# Substitutions in an antibody Fv against an SRPBCC family protein

The starting design is an antibody Fv modelled against the strands of an SRPBCC family protein and a loop near its N-terminus. Every structure and binding effect described here is predicted by computation, not measured.

Target: MNKSAYACLSLLCLPLLSFAHGPTPQKAKESITINAPVAKVWDTVKQFSDIAHWHPDVKQSTGDGKHESGGTRTLTLQNGGQLVEELDFYSDKDHEYSYRLKTENAQAFPVSSYSITVQVLAGDTANNSTVLMKSRFYRGDTSNTPPANLTDEAAVNAMVSFFKNGLTGLKGTVEK

Starting design: VH: QITLKESGPTLVKPTQTLTLTCTVSGFSLTDFEVHWIRQPPGKALEWLGVIQENGDKHYNAAFMSRLTITKDNSKNQVVLTMNNMDPVDTATYYCARTLSLLGEFHYWGQGTLVTVSS VL: DIQMTQSPSSLSASVGDRVTITCKASQDIDDDLAWYQQKPGKAPKLLIYDASKRHTGVPDRFSGSGYGTDFTFTISSLQPEDIATYFCQQYDDDPYTFGQGTKLEIK

This is the structural model for those sequences.
Amino acid sequence: MNKSAYACLSLLCLPLLSFAHGPTPQKAKESITINAPVAKVWDTVKQFSDIAHWHPDVKQSTGDGKHESGGTRTLTLQNGGQLVEELDFYSDKDHEYSYRLKTENAQAFPVSSYSITVQVLAGDTANNSTVLMKSRFYRGDTSNTPPANLTDEAAVNAMVSFFKNGLTGLKGTVEK
Amino acid sequence: QITLKESGPTLVKPTQTLTLTCTVSGFSLTDFEVHWIRQPPGKALEWLGVIQENGDKHYNAAFMSRLTITKDNSKNQVVLTMNNMDPVDTATYYCARTLSLLGEFHYWGQGTLVTVSS
Amino acid sequence: DIQMTQSPSSLSASVGDRVTITCKASQDIDDDLAWYQQKPGKAPKLLIYDASKRHTGVPDRFSGSGYGTDFTFTISSLQPEDIATYFCQQYDDDPYTFGQGTKLEIK
């Protein structure tokens, strides 16, 4: 038992190891096929500040109109919360851009520190396209004991829902 | 212009603590995270850890018992501290920044070779 | 951790040759893969990200392809300045991990 008690202390030492980590990064990746040529889909998607026209979760969007690194937009979500985002990369040629969150707003959207890439790809035929949205992100509360609404699972669910709703809305907008 | 530059000692004795400073320019540490990555001579790169915009840290489990990353946003400095150095820790140490949060490292410091020997 | 197995470990080719390097991930990483060029005494330089996208300013002779576990990096016509070691890196999951590298020499 003395050796077993010391072995139990060895197990207790495993929990005593200090975990000097922030949250584990999470990922989301969603796509949709849109029955329209790439150019038509891109004409809608390329307008960075115009996302409210196709994304049902976005009540309002405004921006500086810059389609380049440093271009910004402000989203007002249907829940009234605001997010400010800044372009990191924009390629009209490749039908792609990526952007990041400038300032977290965990009460509006339970995700902190995200990067999102949007790309329009050729589909199986010249008359359809695949739109891809992917992200790397962290949960809204980066402590080791986040509340239930700000966990890794809450963040993943919110980002996946945001992507799926947006892609479905884009499909409906472009295919009309 | 985005730059990163590592500075610190090039020779450390076994058991000593290594402290390296990464000085950044052209971006704010409140906007982007900074990573530490090392390369033992003739071997693959090893990711050590990251300090995030908000100051939170995430370390490779293989190093986390002896690794600390801190920063001073106003001085544009990120500091790596690694305790109990061993000859196997001999490597070139880099600080790096991703292009976005996607994990692809576009911006690298020049690196600093740290030799651990008696 | 995700292991990145890169082959060949070294390669000798002539100027103008097509060079192909492969990288295999121990699990599905989608297209979350980058290729780097590293010259002696220098930091790595990002060439390809998302398996197939050339970073800005990278010459057209460099390309990448693949999805899932099997990835290929190609130099279509080798140039003298391409002497370097080339690495793949996955960024699908932490810790980020790198291939051992392929040392490319001009004969």

Numbering runs sequentially along each chain, and antibody residues are marked heavy or light. Light D31, D32, D50, D92 and D94 form salt bridges with a basic patch made of target K27, K29, K134 and R136. In CDR-H3, heavy L101 lies against target S113, Y114 and S115, while CDR-H2 meets the loop at target G22.

1. Is the heavy H58→N variant predicted to gain or lose affinity? It is likely to gain. The histidine, in CDR-H2, only grazes target H21 through T24, and asparagine makes similarly faint contact, reaching P25 instead of T24. Nearby, heavy M64 comes to rest against target H21. The smaller side chain may let the target loop settle more closely. This variant becomes the working design.

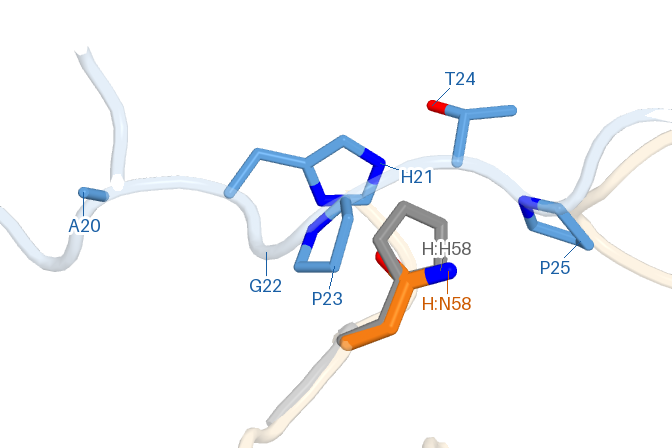
Heavy H58→N beside target A20 through P25, with the old side chain in gray, the new one in orange and target residues in blue. Dashes in these pictures mark polar contacts in a single prediction; the text follows the consensus of the predictions, so the two can differ.

2. Could heavy K57→T weaken the interaction? That is unlikely; it is expected to strengthen it. Both residues make the same backbone hydrogen bond with target G22, so direct contacts do not explain the gain. Threonine's branched side chain may steady the extended backbone, and shedding a positive charge may suit this lysine- and arginine-rich site. The substitution is kept.

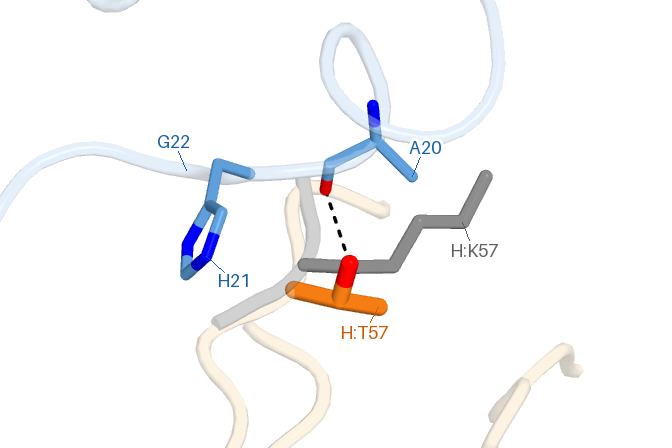
Heavy K57→T with target A20, H21 and G22.

3. Is heavy E53→T best classed as affinity-enhancing, affinity-reducing or neutral? It is predicted to be affinity-enhancing. The CDR-H2 glutamate hydrogen-bonds to target S113, whereas threonine has no lasting contact. Elsewhere, heavy N54 gains a hydrogen bond to target T142 and heavy M64 meets target F19, although light D94 stops resting on target P25. Perhaps one hydrogen bond does not repay the cost of partly burying a carboxylate. Threonine joins the working design.

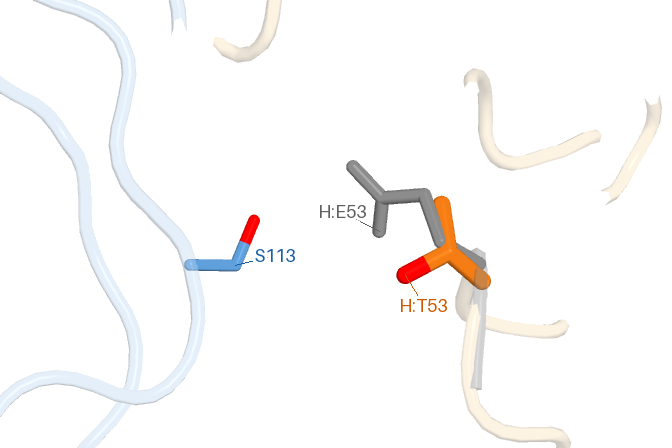
Heavy E53→T with target S113.

4. Would heavy D31→Y bind any differently from the working design? Yes, it is expected to bind far more weakly. This CDR-H1 aspartate forms salt bridges with target R100 and K102. Tyrosine offers a backbone hydrogen bond to the arginine and leans on the lysine, but balances neither charge. Heavy R97 also ends up near target R100, probably adding repulsion, and a new hydrogen bond from light Y49 to target E96 evidently cannot compensate. Aspartate stays.

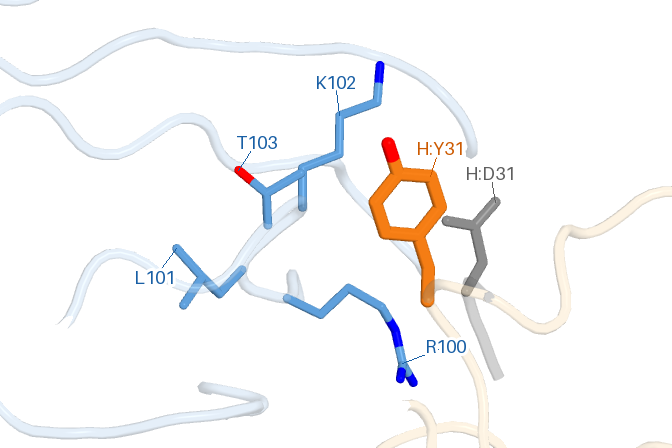
Heavy D31→Y with target R100 through T103.

5. Does light D93→P improve binding? No, predicted binding is neither better nor worse. Neither residue holds a contact with the target from this CDR-L3 position. The backbone of light D92 gains a hydrogen bond to target R136, without apparent benefit. The loop seems to tolerate proline's rigidity, but the substitution is not carried forward.

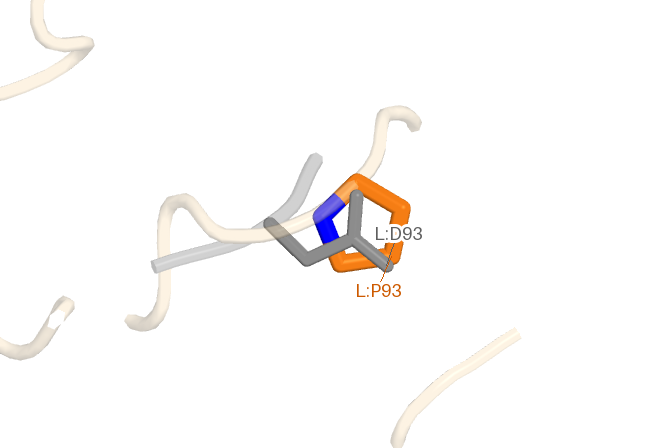
Light D93→P, with no target residue close enough to be drawn.

6. Is the heavy S100→G variant expected to gain or lose affinity? It is predicted to gain a great deal. Serine in CDR-H3 only brushes target D88 and S115; glycine brushes these and target R100, while heavy N54 loses its hydrogen bond to target T142. These contacts do not account for so large an effect. Removing the side chain may relieve crowding or permit a backbone shape that fits the strands better. The working design takes the glycine.

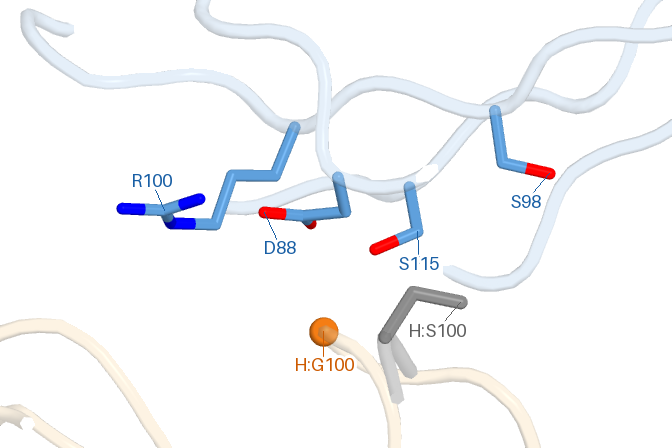
Heavy S100→G with target D88, S98, R100 and S115.

7. Could light D92→N loosen the interaction? Probably not; it is predicted to stay similar. The CDR-L3 aspartate holds target K27 through a salt bridge and a backbone hydrogen bond, and neutral asparagine keeps only the latter. Light D31 gains a salt bridge with target K134, which may offset the loss, or the original charge pair may simply contribute little. The working design is unchanged.

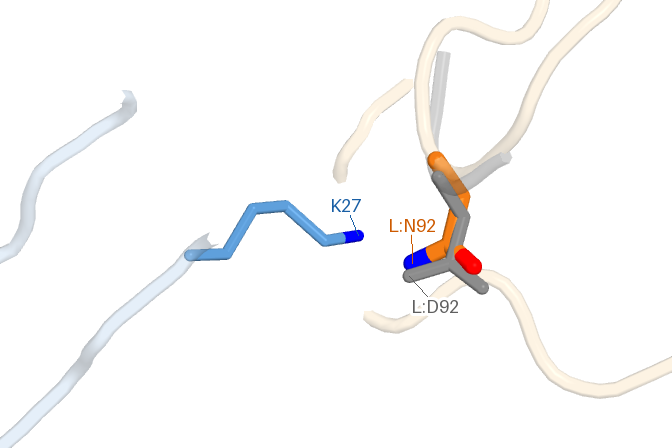
Light D92→N with target K27.

8. Does light Y49→A count as enhancing, reducing or neutral for affinity? It is modelled as neutral. This framework tyrosine only skims target F89 and E96, and alanine makes no stable contact. Light K53 also loses a hydrogen bond to target Q119. Both the ring and that bond appear peripheral. Alanine is not adopted.

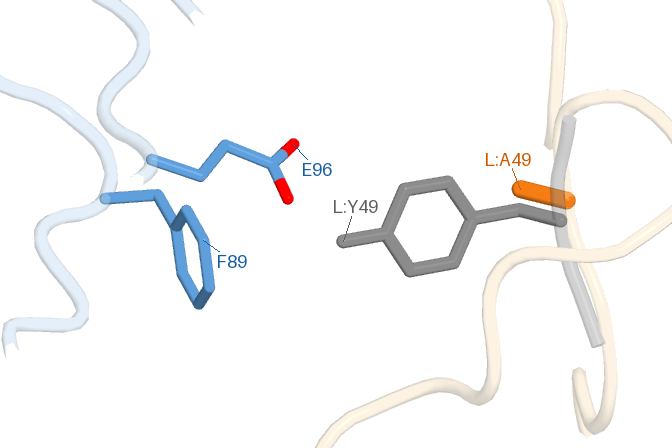
Light Y49→A with target F89 and E96.

9. Would heavy L102→Y change how tightly the antibody binds? No, the predicted strength is essentially the same. The CDR-H3 leucine rests on target S115. Tyrosine extends that packing to target K134, S135 and R136, and hydrogen-bonds to T117 and the backbones of S115 and K134. Light D32 also gains a salt bridge with target R136. However, heavy L101 and light Y96 lose their hydrogen bonds to that arginine, so gains and losses plausibly cancel. Leucine is retained.

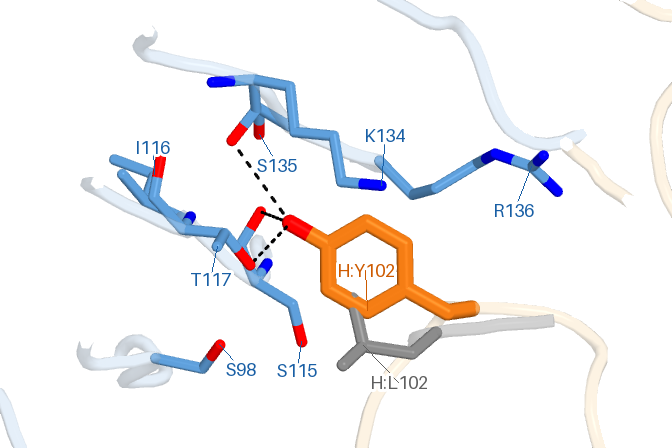
Heavy L102→Y with target S98, S115 through T117, and K134 through R136.

10. Does heavy L101→S represent an improvement in binding? No, it is a predicted regression. Leucine nestles among target S113, Y114, R136, F137 and Y138, with backbone hydrogen bonds to S115 and R136. Serine preserves those bonds and adds its own to the target backbone, but keeps only the packing against R136. Heavy E33 also stops packing against target Y138. Extra polar bonds seem a poor exchange for buried hydrophobic bulk, and leucine stays.

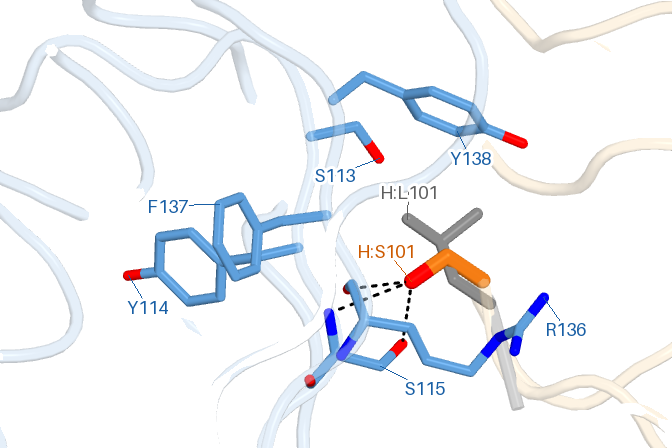
Heavy L101→S with target S113 through S115 and R136 through Y138.

11. Is light Y49→N predicted to gain or lose affinity? Likely neither; affinity is expected to hold. Like alanine, asparagine gives up the glancing contacts with target F89 and E96, and the bond from light K53 to target Q119 again disappears. Similar results with aromatic, small and polar residues suggest that little depends on this side chain. The working design keeps tyrosine.

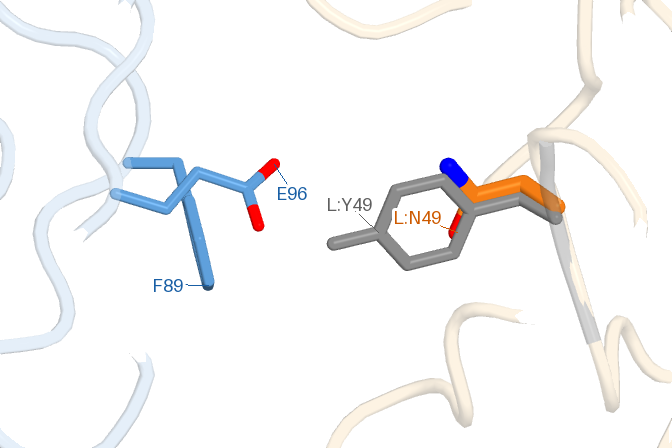
Light Y49→N with target F89 and E96.

12. Might light D92→W weaken the hold on the target? It is unlikely to; modelled binding remains comparable. Tryptophan keeps the backbone hydrogen bond to target K27 and replaces the salt bridge with packing, which lysine's long hydrocarbon stem can accommodate. Light D30 gains a salt bridge with target K29. The exchange appears even and is not carried forward.

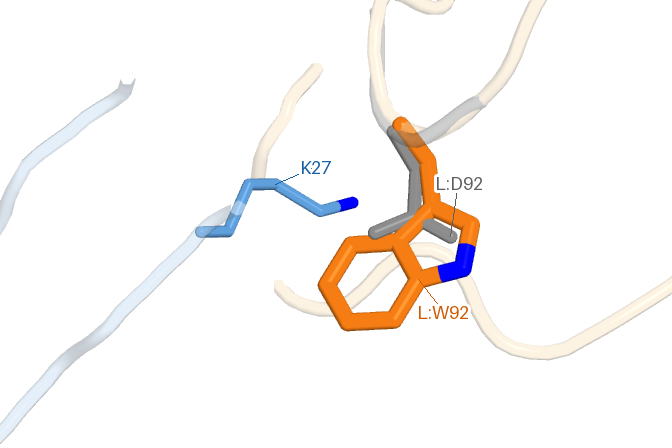
Light D92→W with target K27.

13. How should light Y96→W be classified: affinity-enhancing, affinity-reducing or neutral? The prediction is neutral. The CDR-L3 tyrosine lies against target R136 and hydrogen-bonds to it, whereas tryptophan only grazes that arginine and target P25. Heavy L101 also loses its backbone bond to target R136. A new salt bridge from light D32 to the same arginine may make up the difference. Tyrosine remains.

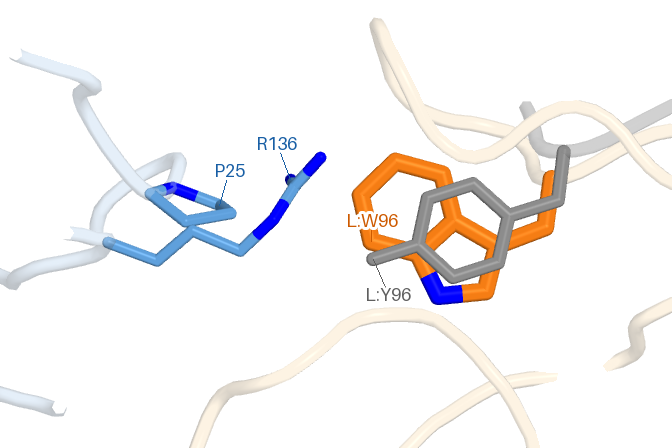
Light Y96→W with target P25 and R136.

14. Would light D92→I leave the antibody binding any differently? No, essentially no difference is expected. Isoleucine trades the salt bridge for packing against target K27, and light Y91 gains a backbone hydrogen bond to that lysine. Every residue tried at light 92 keeps its own backbone bond to target K27, which may explain the tolerance. Aspartate is retained.

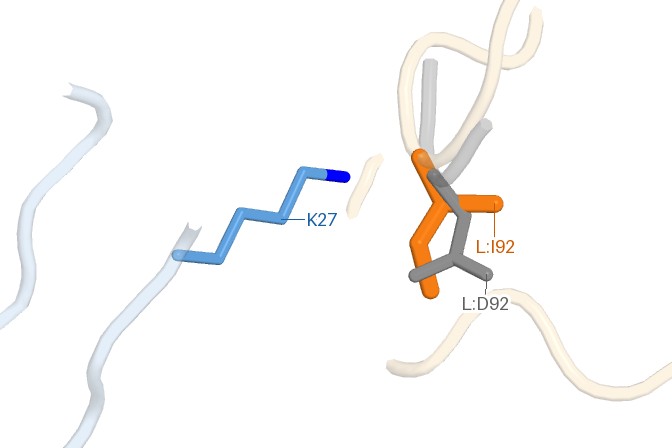
Light D92→I with target K27.

The best design overall combines heavy E53→T, K57→T, H58→N and S100→G. It is predicted to bind far better than the starting design, and its interface is modelled with confidence.

Final design: VH: QITLKESGPTLVKPTQTLTLTCTVSGFSLTDFEVHWIRQPPGKALEWLGVIQTNGDTNYNAAFMSRLTITKDNSKNQVVLTMNNMDPVDTATYYCARTLGLLGEFHYWGQGTLVTVSS VL: DIQMTQSPSSLSASVGDRVTITCKASQDIDDDLAWYQQKPGKAPKLLIYDASKRHTGVPDRFSGSGYGTDFTFTISSLQPEDIATYFCQQYDDDPYTFGQGTKLEIK

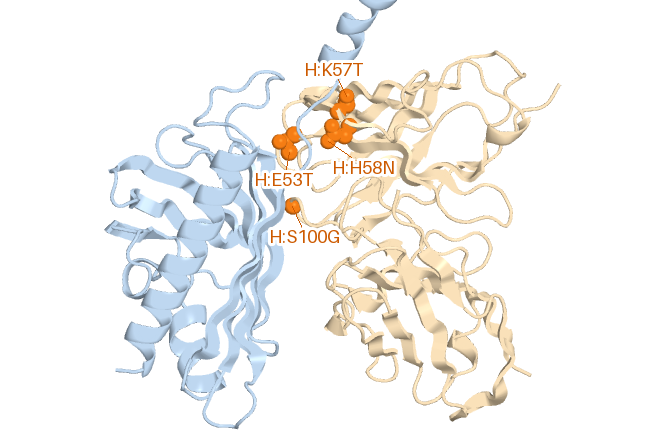
The whole final complex, with the target in pale blue, the antibody in pale orange and side chains that differ from the start as orange spheres.

For this target, the predictions favor a hydrophobic anchor at heavy 101, where leucine outperforms serine, and glycine beside it at heavy 100. They favor an acidic residue at heavy 31, facing target R100 and K102. In CDR-H2, they prefer compact, uncharged polar residues: threonine at heavy 53, and threonine and asparagine at heavy 57 and 58 along the target's loop.

Light D31, D32 and D50 pair with the target's lysines in the final model, though none is varied here. Light 49, 92, 93 and 96 and heavy 102 accept the replacements tried without predicted benefit, even when contacts are added. The predictions argue most against trading the charge at heavy 31 for an aromatic ring, or the bulk at heavy 101 for a small polar side chain.